The target is an Immunity protein 30 domain-containing protein from Bacillales.

Target sequence: MDLSDMLNSIQLSQNSNAVMELVRLNEKTKEWGLILTPDDAKTLVVSRNKVLRDHARVELSIGVLKELIEVFSTSPYMDQEHYVDTLNELQEIFYYLRNETEDKFSDAKLIQLMNEFYNGSCAGSIELLRSKMEELAENFRRNIALPNSLFKGDD

Starting nanobody, numbered sequentially along the chain: QVQLQESGGGLVQAGDSLRLSCAASGRTFDIFFMGWFRQAPGKEREFVAGIKVRQTITHYADFVKGRFTISRDNVKNTVYLQMNSLKPEDTAVYYCAANERFLLGGRLEVTVYWGQGTQVTVSS

Computed backbone of the complex, before any changes:
Amino acid sequence: MDLSDMLNSIQLSQNSNAVMELVRLNEKTKEWGLILTPDDAKTLVVSRNKVLRDHARVELSIGVLKELIEVFSTSPYMDQEHYVDTLNELQEIFYYLRNETEDKFSDAKLIQLMNEFYNGSCAGSIELLRSKMEELAENFRRNIALPNSLFKGDD
Amino acid sequence: QVQLQESGGGLVQAGDSLRLSCAASGRTFDIFFMGWFRQAPGKEREFVAGIKVRQTITHYADFVKGRFTISRDNVKNTVYLQMNSLKPEDTAVYYCAANERFLLGGRLEVTVYWGQGTQVTVSS
């Protein structure tokens, strides 16, 4: 009877189309040595639906997951052996960050910020990235200066 | 556990070439990435070039613009940075880095090993 449960049921009915969309990204990501099997893509969609439910969100598009794949696939630290596990962790970190910053920043800006830390000071560590995003969320709550990349395109 | 030995730095003139080497020794089996970073005076350390060792896929910072080439000798666990058309702006200490993945308490962790750095100075 929960609204979240009803809306997640709608998202589950769309899973087969989402799997196809993700597998099509292989045309772009294979250049970087990264391939999703259909089972990999299904795992990502299931994890997405769980993360959305856990954060009381409804999204009909898999656009966030697609953008995470597109942005992070060019990272020197993304490898095939841990590709799906890393993408699952990135989904959880993204929705945490989006909620803690109260939807003030676009999805693209948040994903770009995550990627900059992931490739930079985090050096490919998901655990350090999570800690950095928690720090950013705390700075947001205190109105302390945030990274310039959230307000500019580039430096 | 992993030691990185850098060589090949020096003083050169603008337009010259240099070849940097970095040999990894010790427990290198779980290294998945090797690469080069640089730090100029008054600037933060920045990525230059790297290679995913298993797939032999190379990555370059935008400022490289085809002037530098990274390569790897799989047998020796050694990476090379061929630097051509050097500019005074390339003056920096160049650091080799290697990233290792391992499980600690069931979580995937990453350790970064750094070399001591090699000075590259490009005079005009």
């Amino acid at each position: 009877m929960d609204l979240s449960d009803m809306l997640n049921s709608i998202q589950l009915s769309q899973n087969s189309n989402a799997v196809m969309e993700l597998v099509r990204l292989n045309e772009k990501t294979k250049e970087w040595g990264l391939i999703l099997t259909p089972d990999d893509a299904k795992t990502l969609v299931v994890s997405r639906n769980k993360v959305l439910r856990d954060h009381a969100r409804v999204e009909l598009s898999i656009g966030v997951l697609k953008e995470l794949i597109e942005v992070f696939s060019t990272s020197p630290y993304m490898d095939q052996e841990h590709y799906v596990d890393t993408l699952n962790e990135l989904q959880e970190i993204f929705y945490y960050l989006r909620n803690e910053t109260e939807d003030k920043f676009s999805d693209a800006k948040l994903i770009q910020l995550m990627n900059e830390f992931y490739n930079g000071s985090c050096a490919g560590s998901i655990e350090l990235l999570r800690s950095k995003m928690e720090e950013l969320a705390e700075n947001f709550r205190r109105n302390i200066a945030l990274p310039n990349s959230l307000f500019k395109g580039d430096d | 556990q992993v030691q990185l030995q850098e060589s090949g730095g020096g003083l050169v003139q603008a337009g010259d070439s240099l070849r940097l080497s970095c040999a990894a020794s010790g427990r290198t089996f779980d290294i998945f990435f090797m690469g080069w970073f640089r730090q100029a005076p008054g600037k933060e350390r920045e990525f230059v070039a790297g290679i995913k060792v298993r797939q032999t896929i190379t990555h370059y910072a935008d400022f490289v613009k085809g002037r530098f080439t990274i390569s790897r000798d799989n047998v020796k666990n050694t990476v090379y940075l061929q630097m051509n058309s050097l500019k005074p702006e390339d003056t920096a200490v160049y650091y080799c880095a290697a990233n290792e993945r391992f499980l600690l308490g069931g979580r995937l962790e990453v350790t970064v090993y750094w070399g001591q750095g090699t000075q590259v100075t490009v005079s005009s």

All structures and effects here are computed rather than measured, with each outcome drawn from a comparison of predicted interfaces.

## Candidate 1: F32M and R107V

Swap in F32M and R107V, and the nanobody is predicted to bind far more weakly than the starting design, our first reference. In that design, F32 in CDR1 rests against target Y77, while R107 in CDR3 lies near the like charge of target R130. Valine removes that charge and methionine gives up an aromatic ring, but the candidate has no reliable pose to show which matters.

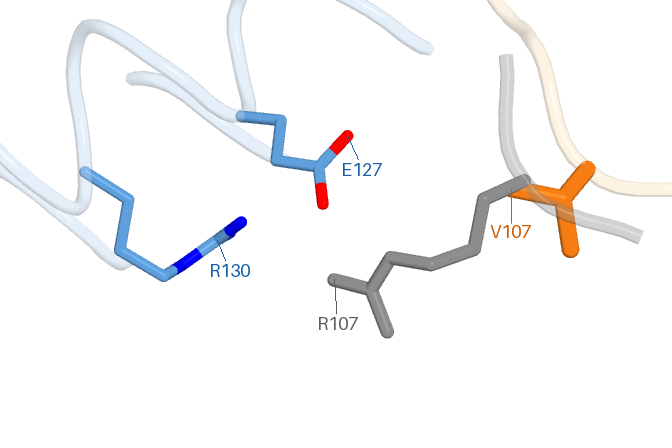
R107V near target E127 and R130, with the old side chain in gray, the new one in orange and target residues in blue. In every panel, a dashed line is a polar contact in that particular model; the text goes by what most predictions agree on, which may be fewer bonds.

## Candidate 2: V110T

The model estimates that V110T greatly boosts binding. Both side chains at this CDR3 position lie against target S125, but threonine trades a methyl for a hydroxyl, which may suit this polar loop better. Elsewhere, binder R101 gains hydrogen bonds to target Y118 and the backbone of target G124, and binder F32 reaches target D79. The benefit may therefore be partly indirect. This candidate becomes the reference.

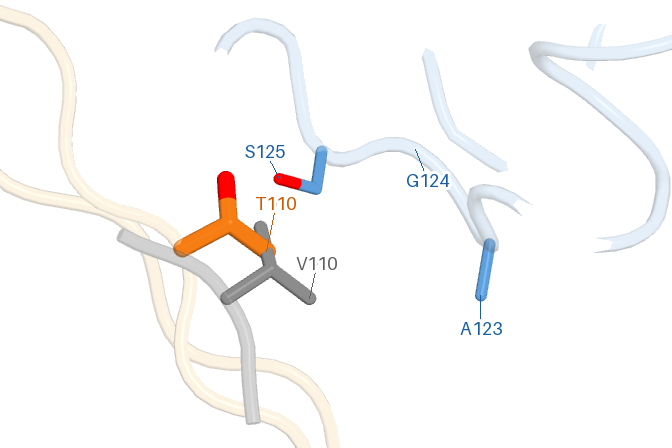
V110T beside target A123, G124 and S125.

## Candidate 3: R101I

With R101I in place, binding is expected to fall far below the reference. This CDR3 arginine forms a salt bridge with target D79 and hydrogen bonds to target Y118 and the backbones of target Y77 and G124. Isoleucine keeps only the packing against target H82, and a new contact between binder L108 and target E89 does not compensate. A branched hydrocarbon probably fits poorly among so many polar groups.

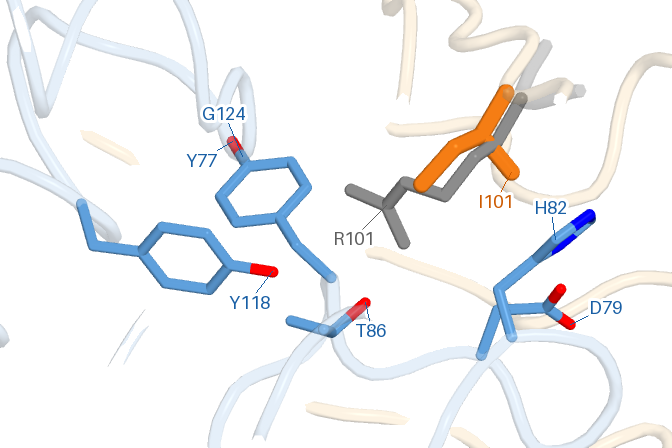
R101I among target Y77, D79, H82, Y118 and G124.

## Candidate 4: R101V

Per the model, R101V moves binding sharply downward. Valine, like isoleucine, touches target H82 but has no polar group to offer arginine's other partners. Binder R107 gains a salt bridge to target E92, and binder L108 adds packing and a backbone hydrogen bond to target E89, apparently to little avail. Making the hydrophobic side chain smaller does not solve the problem.

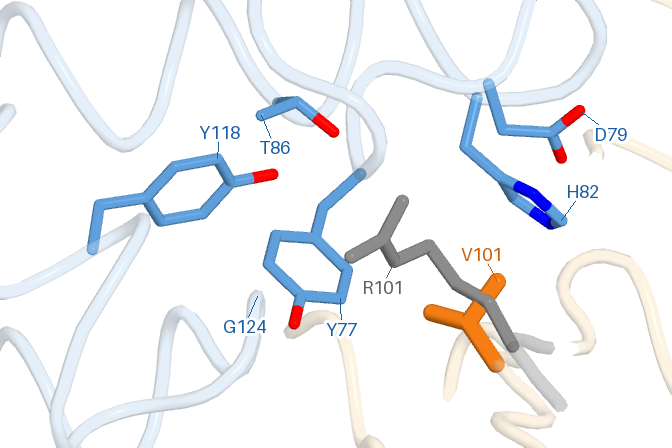
R101V among target Y77, D79, H82, Y118 and G124.

## Candidate 5: F33Q and R101G

If F33Q and R101G are introduced, the predicted verdict is severe impairment. Binder F33 in CDR1 normally covers target P76 and Y77, so this pair removes both a hydrophobic contact and the arginine's polar network. The nanobody adopts a different pose, with its Q33 against target F151 and its G101 grazing target K104, F105 and K109. Either replacement could be behind the shift.

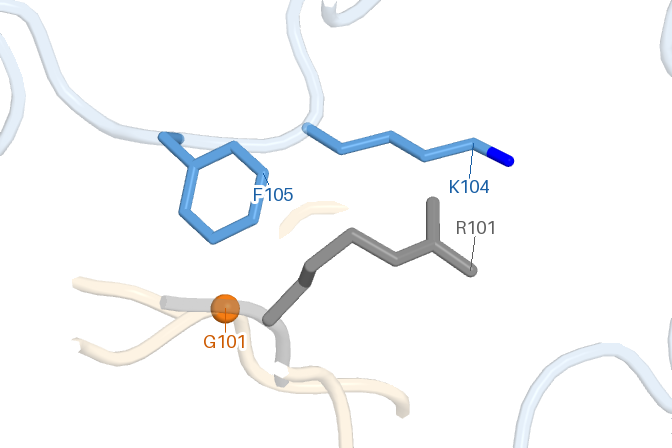
R101G near target K104 and F105, with the old binder overlaid on the new pose.

## Candidate 6: I57S and N99L

Swap in I57S and N99L, and the result is a much weaker predicted binder. In the reference, I57 in CDR2 packs against target W32 and G33, while N99 in CDR3 touches target Y77 and hydrogen bonds to the backbone of target A123. Serine offers less nonpolar surface, and leucine's side chain cannot hydrogen bond. With no dependable pose, the two effects cannot be separated.

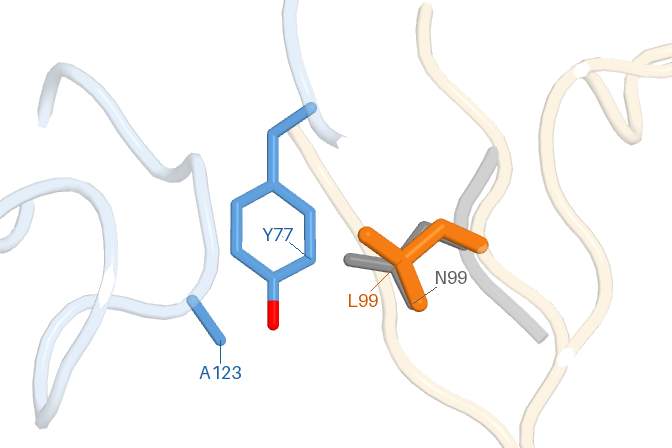
N99L beside target Y77 and A123.

## Candidate 7: Q55N

The model estimates that Q55N leaves binding about the same. Glutamine at this CDR2 position rests on target G33, whereas asparagine, one carbon shorter, only brushes target W32 and G33. Binder K52 trades a hydrogen bond to the backbone of target W32 for one to that of target S75. The glutamine's contact seems to contribute little, and the reference stays.

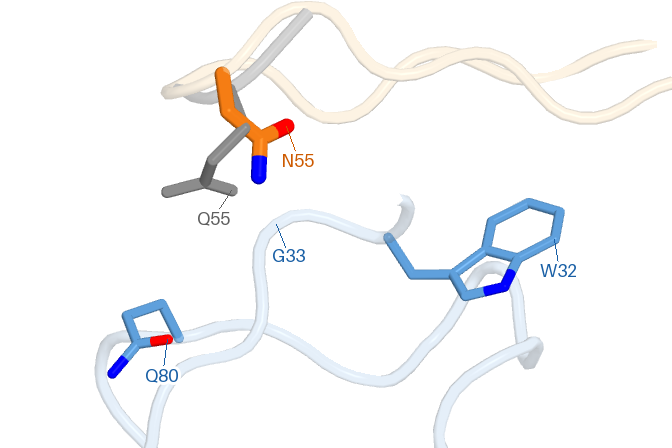
Q55N near target W32, G33 and Q80.

## Candidate 8: F102L

Once F102L is made, binding is expected to stay roughly level with the reference. This CDR3 phenylalanine only skims target H82, and leucine has no persistent target contact. The ring probably has little to lose, even though it directly follows the well-connected R101 in the binder. The replacement is not kept.

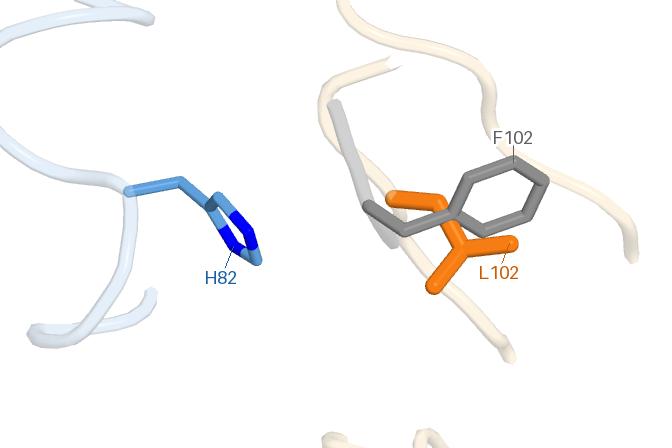
F102L near target H82.

## Candidate 9: L108S

Per the model, L108S sends binding steeply downward. This CDR3 leucine lies across target H82 and the helical residues D85 and T86. Serine exchanges that broad contact for a hydrogen bond to target H82, and binder R101 loses its bonds to target Y118 and G124. Binder R107 gains a salt bridge to target E89 and binder T110 touches target G124, but neither offsets the loss. Leucine's bulk probably both covers the helix and steadies the loop.

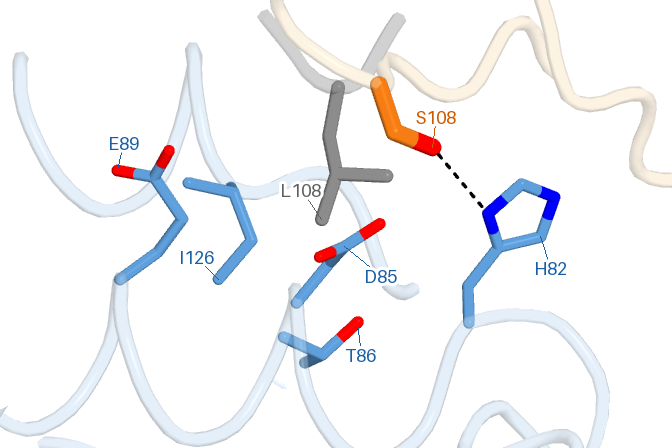
L108S against target H82, D85, T86 and E89.

## Candidate 10: N99L and L103T

If N99L and L103T are introduced, the model's verdict on binding is impairment. Binder L99 keeps the contact with target Y77 but lacks the hydrogen bond to target A123. Also in CDR3, L103 packs on target D85, which the shorter threonine hardly reaches. Framework residue F37 gains contact with target Y77, while binder R101 loses its bond to target Y118. Reduced reach at position 103 may contribute, though neither replacement is isolated.

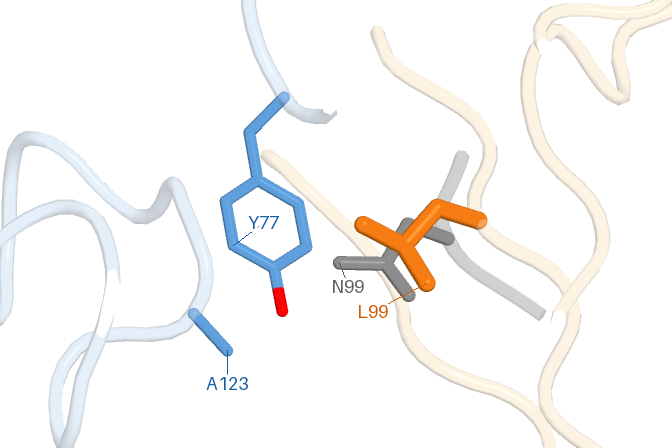
N99L beside target Y77 and A123.

## Candidate 11: F32V and T110E

Swap in F32V and T110E, and the nanobody ends up far weaker in predicted binding. Binder V32 still touches target D79 but loses phenylalanine's contact with target Y77. Binder E110 adds hydrogen bonds to target S125 and the backbone of target I126, packing against both, while binder L108 slips off target D85 and T86. The lost packing may outweigh the new bonds, so added polar contacts alone are a poor guide.

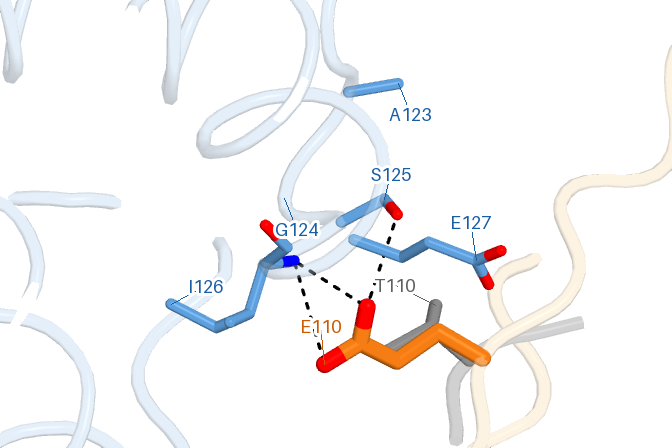
T110E beside target S125, I126 and E127.

## Candidate 12: F32W and E109Y

The model estimates that F32W with E109Y greatly diminishes binding. The binder's new tryptophan touches target Y77 and D79, just as phenylalanine does. In CDR3, tyrosine replaces a glutamate that sits near the like charge of target E127, and packs against that residue instead. These contacts do not explain the decline, though the larger ring at position 32 may be hard to accommodate.

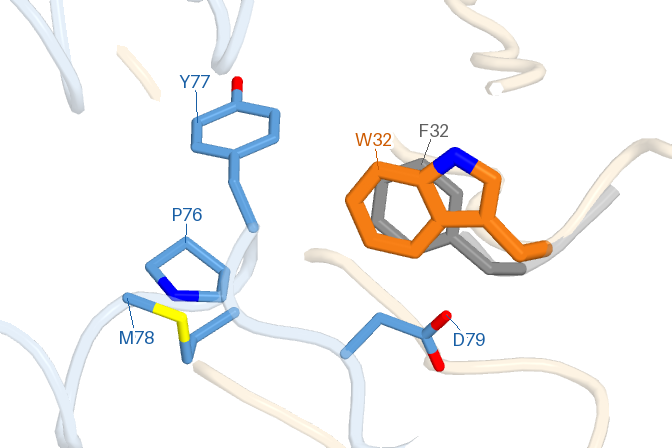
F32W against target P76, Y77 and D79.

## Candidate 13: L103K and E109Y

Once L103K and E109Y are combined, binding is expected to increase. Lysine preserves leucine's packing on target D85 with its long carbon chain and adds a salt bridge with its charged tip. Binder Y109 again replaces a likely repulsion from target E127 with packing. Binder R107 also gains salt bridges to target E89 and E92, and binder Q55 a hydrogen bond to target E81.

A more positive CDR3 plausibly suits this acidic surface, although the credit cannot be divided. Since E109Y appears in both candidates, F32W becomes the likelier cause of the previous decline. L103K and E109Y join V110T in the reference.

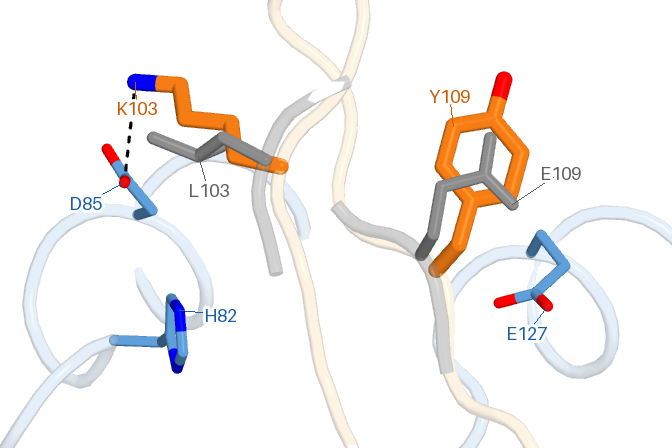
L103K and E109Y near target H82, D85 and E127.

## Candidate 14: F33L and N99F

Per the model, F33L with N99F moves binding upward. Binder L33 keeps the contacts with target P76 and Y77, while binder F99 packs on target Y77 without asparagine's hydrogen bond to target A123. Binder K52 gains a bond to the backbone of target S75, but binder R54 and Q55 lose contacts with target E81, and binder R101 its bond to target Y118. A smaller side chain paired with a larger one may fit better around the target tyrosine, though the contacts do not establish this. Both replacements enter the reference.

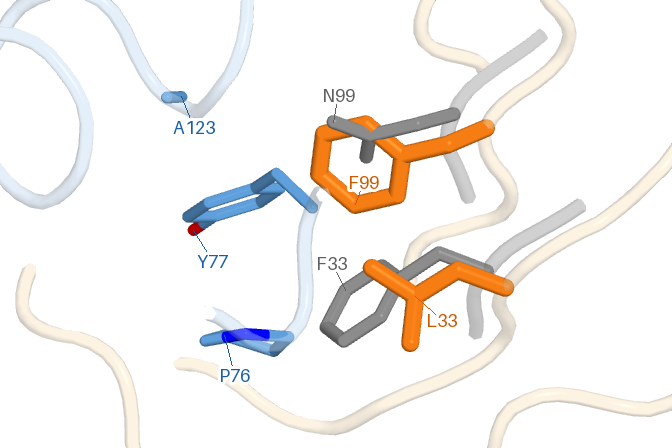
F33L and N99F around target P76, Y77 and A123.

## Candidate 15: R101W and Y109R

If R101W and Y109R are introduced, binding is predicted to be impaired. Binder W101 hydrogen bonds to target D79 and packs on it and target H82, but gives up the salt bridge and the bonds to target Y77 and G124. Binder R109 forms a salt bridge with target E127. Meanwhile, binder K103 and L108 lose packing on target D85, and binder K52 loses its bond to target W32. The new charge pair seems insufficient to cover these scattered losses.

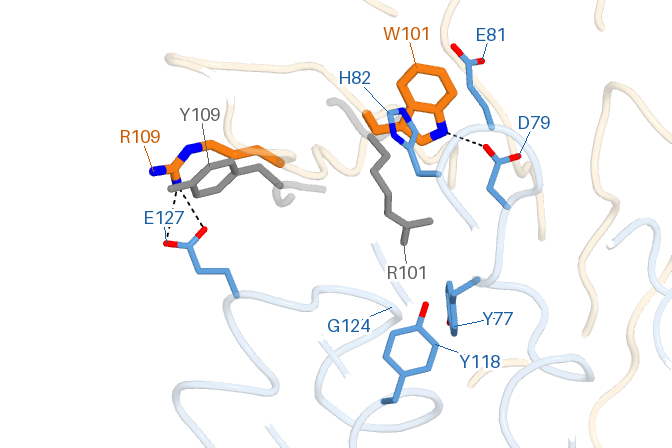
R101W and Y109R near target Y77, D79, H82 and E127.

## Candidate 16: L33Y and R101W

Swap in L33Y and R101W, and the model gives a far weaker binder. Tyrosine adds bulk and a hydroxyl where leucine meets target P76 and Y77, while tryptophan removes the charge facing target D79. Two large rings may crowd this region, but no trustworthy pose emerges to confirm it.

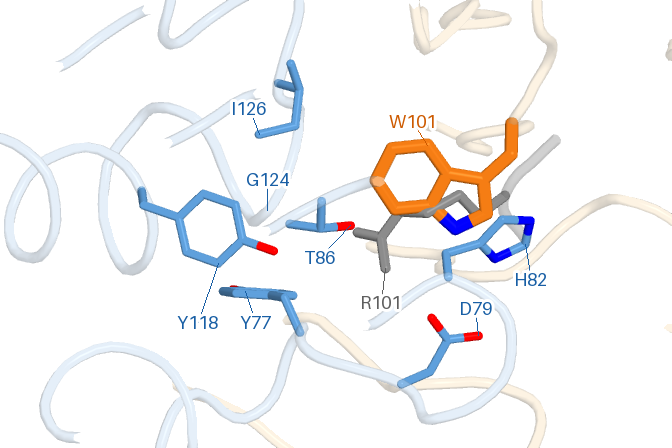
R101W among target Y77, D79, H82 and Y118.

## Candidate 17: T58F and R101S

The model estimates that T58F with R101S leaves binding essentially unchanged. Position 58 in CDR2 only grazes target W32 with either side chain. Binder S101 loses arginine's polar network but packs on target H82 and hydrogen bonds to it through its own backbone. Binder F37 and Q55 gain contacts with target Y77 and G33, respectively, while binder L108 loses target D85.

Arginine is thus not indispensable in this background. A small polar residue may be easier to accommodate than a hydrophobic one, or the other replacements may compensate. The reference stays.

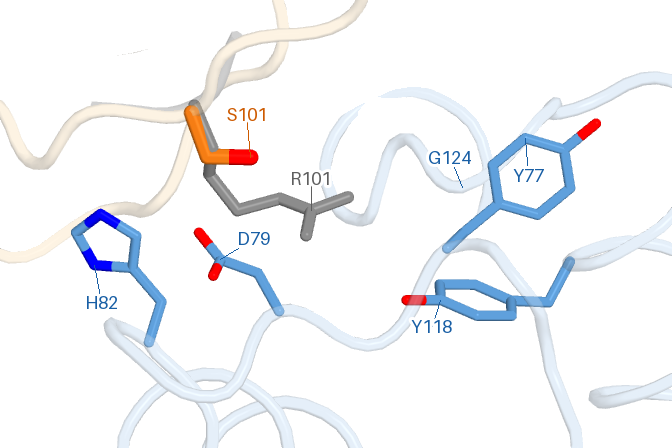
R101S among target Y77, D79, H82 and Y118.

## Candidate 18: R54F and G106L

Once R54F and G106L are in place, binding is expected to remain about level. In CDR2, R54 forms a salt bridge with target E81, whereas phenylalanine finds no lasting partner. In CDR3, glycine and leucine alike scarcely reach target E89, and elsewhere binder Q55 gains contact with target G33. The salt bridge appears dispensable, at least in this pairing. Neither replacement is kept.

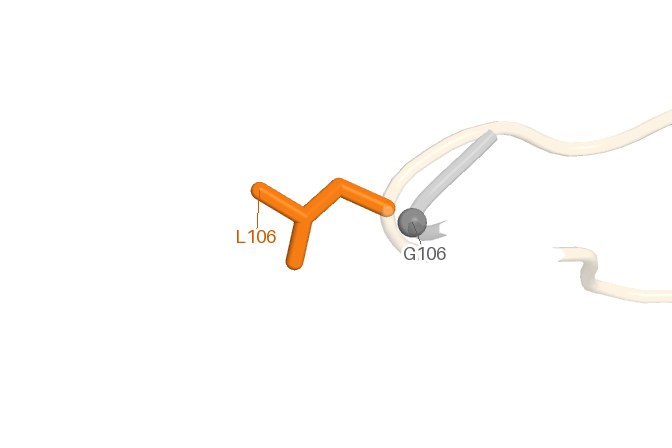
G106L, with no target residue close enough to be drawn.

## The resulting design

The best design overall is candidate 14, carrying F33L, N99F, L103K, E109Y and V110T. It is predicted to bind far better than the starting nanobody, and its interface is modelled with confidence.

Final sequence: QVQLQESGGGLVQAGDSLRLSCAASGRTFDIFLMGWFRQAPGKEREFVAGIKVRQTITHYADFVKGRFTISRDNVKNTVYLQMNSLKPEDTAVYYCAAFERFKLGGRLYTTVYWGQGTQVTVSS

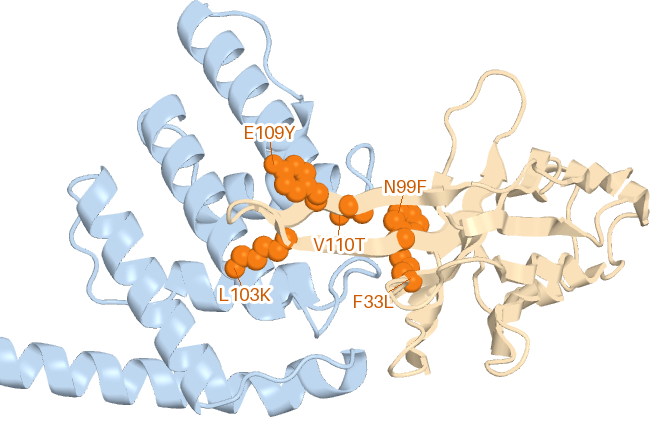
The whole final complex, with the target in pale blue, the binder in pale orange and side chains that differ from the start as orange spheres.

## What this target wants

The predictions favor hydrophobic cover over target P76 and Y77, supplied by binder F32, L33, F99 and framework F47. Every candidate that replaces F32 fares much worse, though always with a second replacement. Alongside, binder I57 and H59 pack on target W32, and binder K52 and H59 hydrogen bond to the target backbone. Only I57 is varied among these three, so their importance is largely inferred from the structure.

Along the acidic surface, the predictions favor a positively charged CDR3, with R101 facing target D79, K103 facing target D85, and R107 facing target E89 and E92. They also favor leucine's bulk at binder position 108, a neutral tyrosine at 109 against target E127, and a small polar threonine at 110 beside target S125.

The clearest replacements to avoid are isoleucine or valine at binder position 101 and serine at 108, although serine at 101 is tolerated in one pairing. Binder positions 54, 55, 58, 102 and 106 accept the replacements tried with little predicted effect. Across the interface, the predictions disfavor giving up established packing for a new hydrogen bond.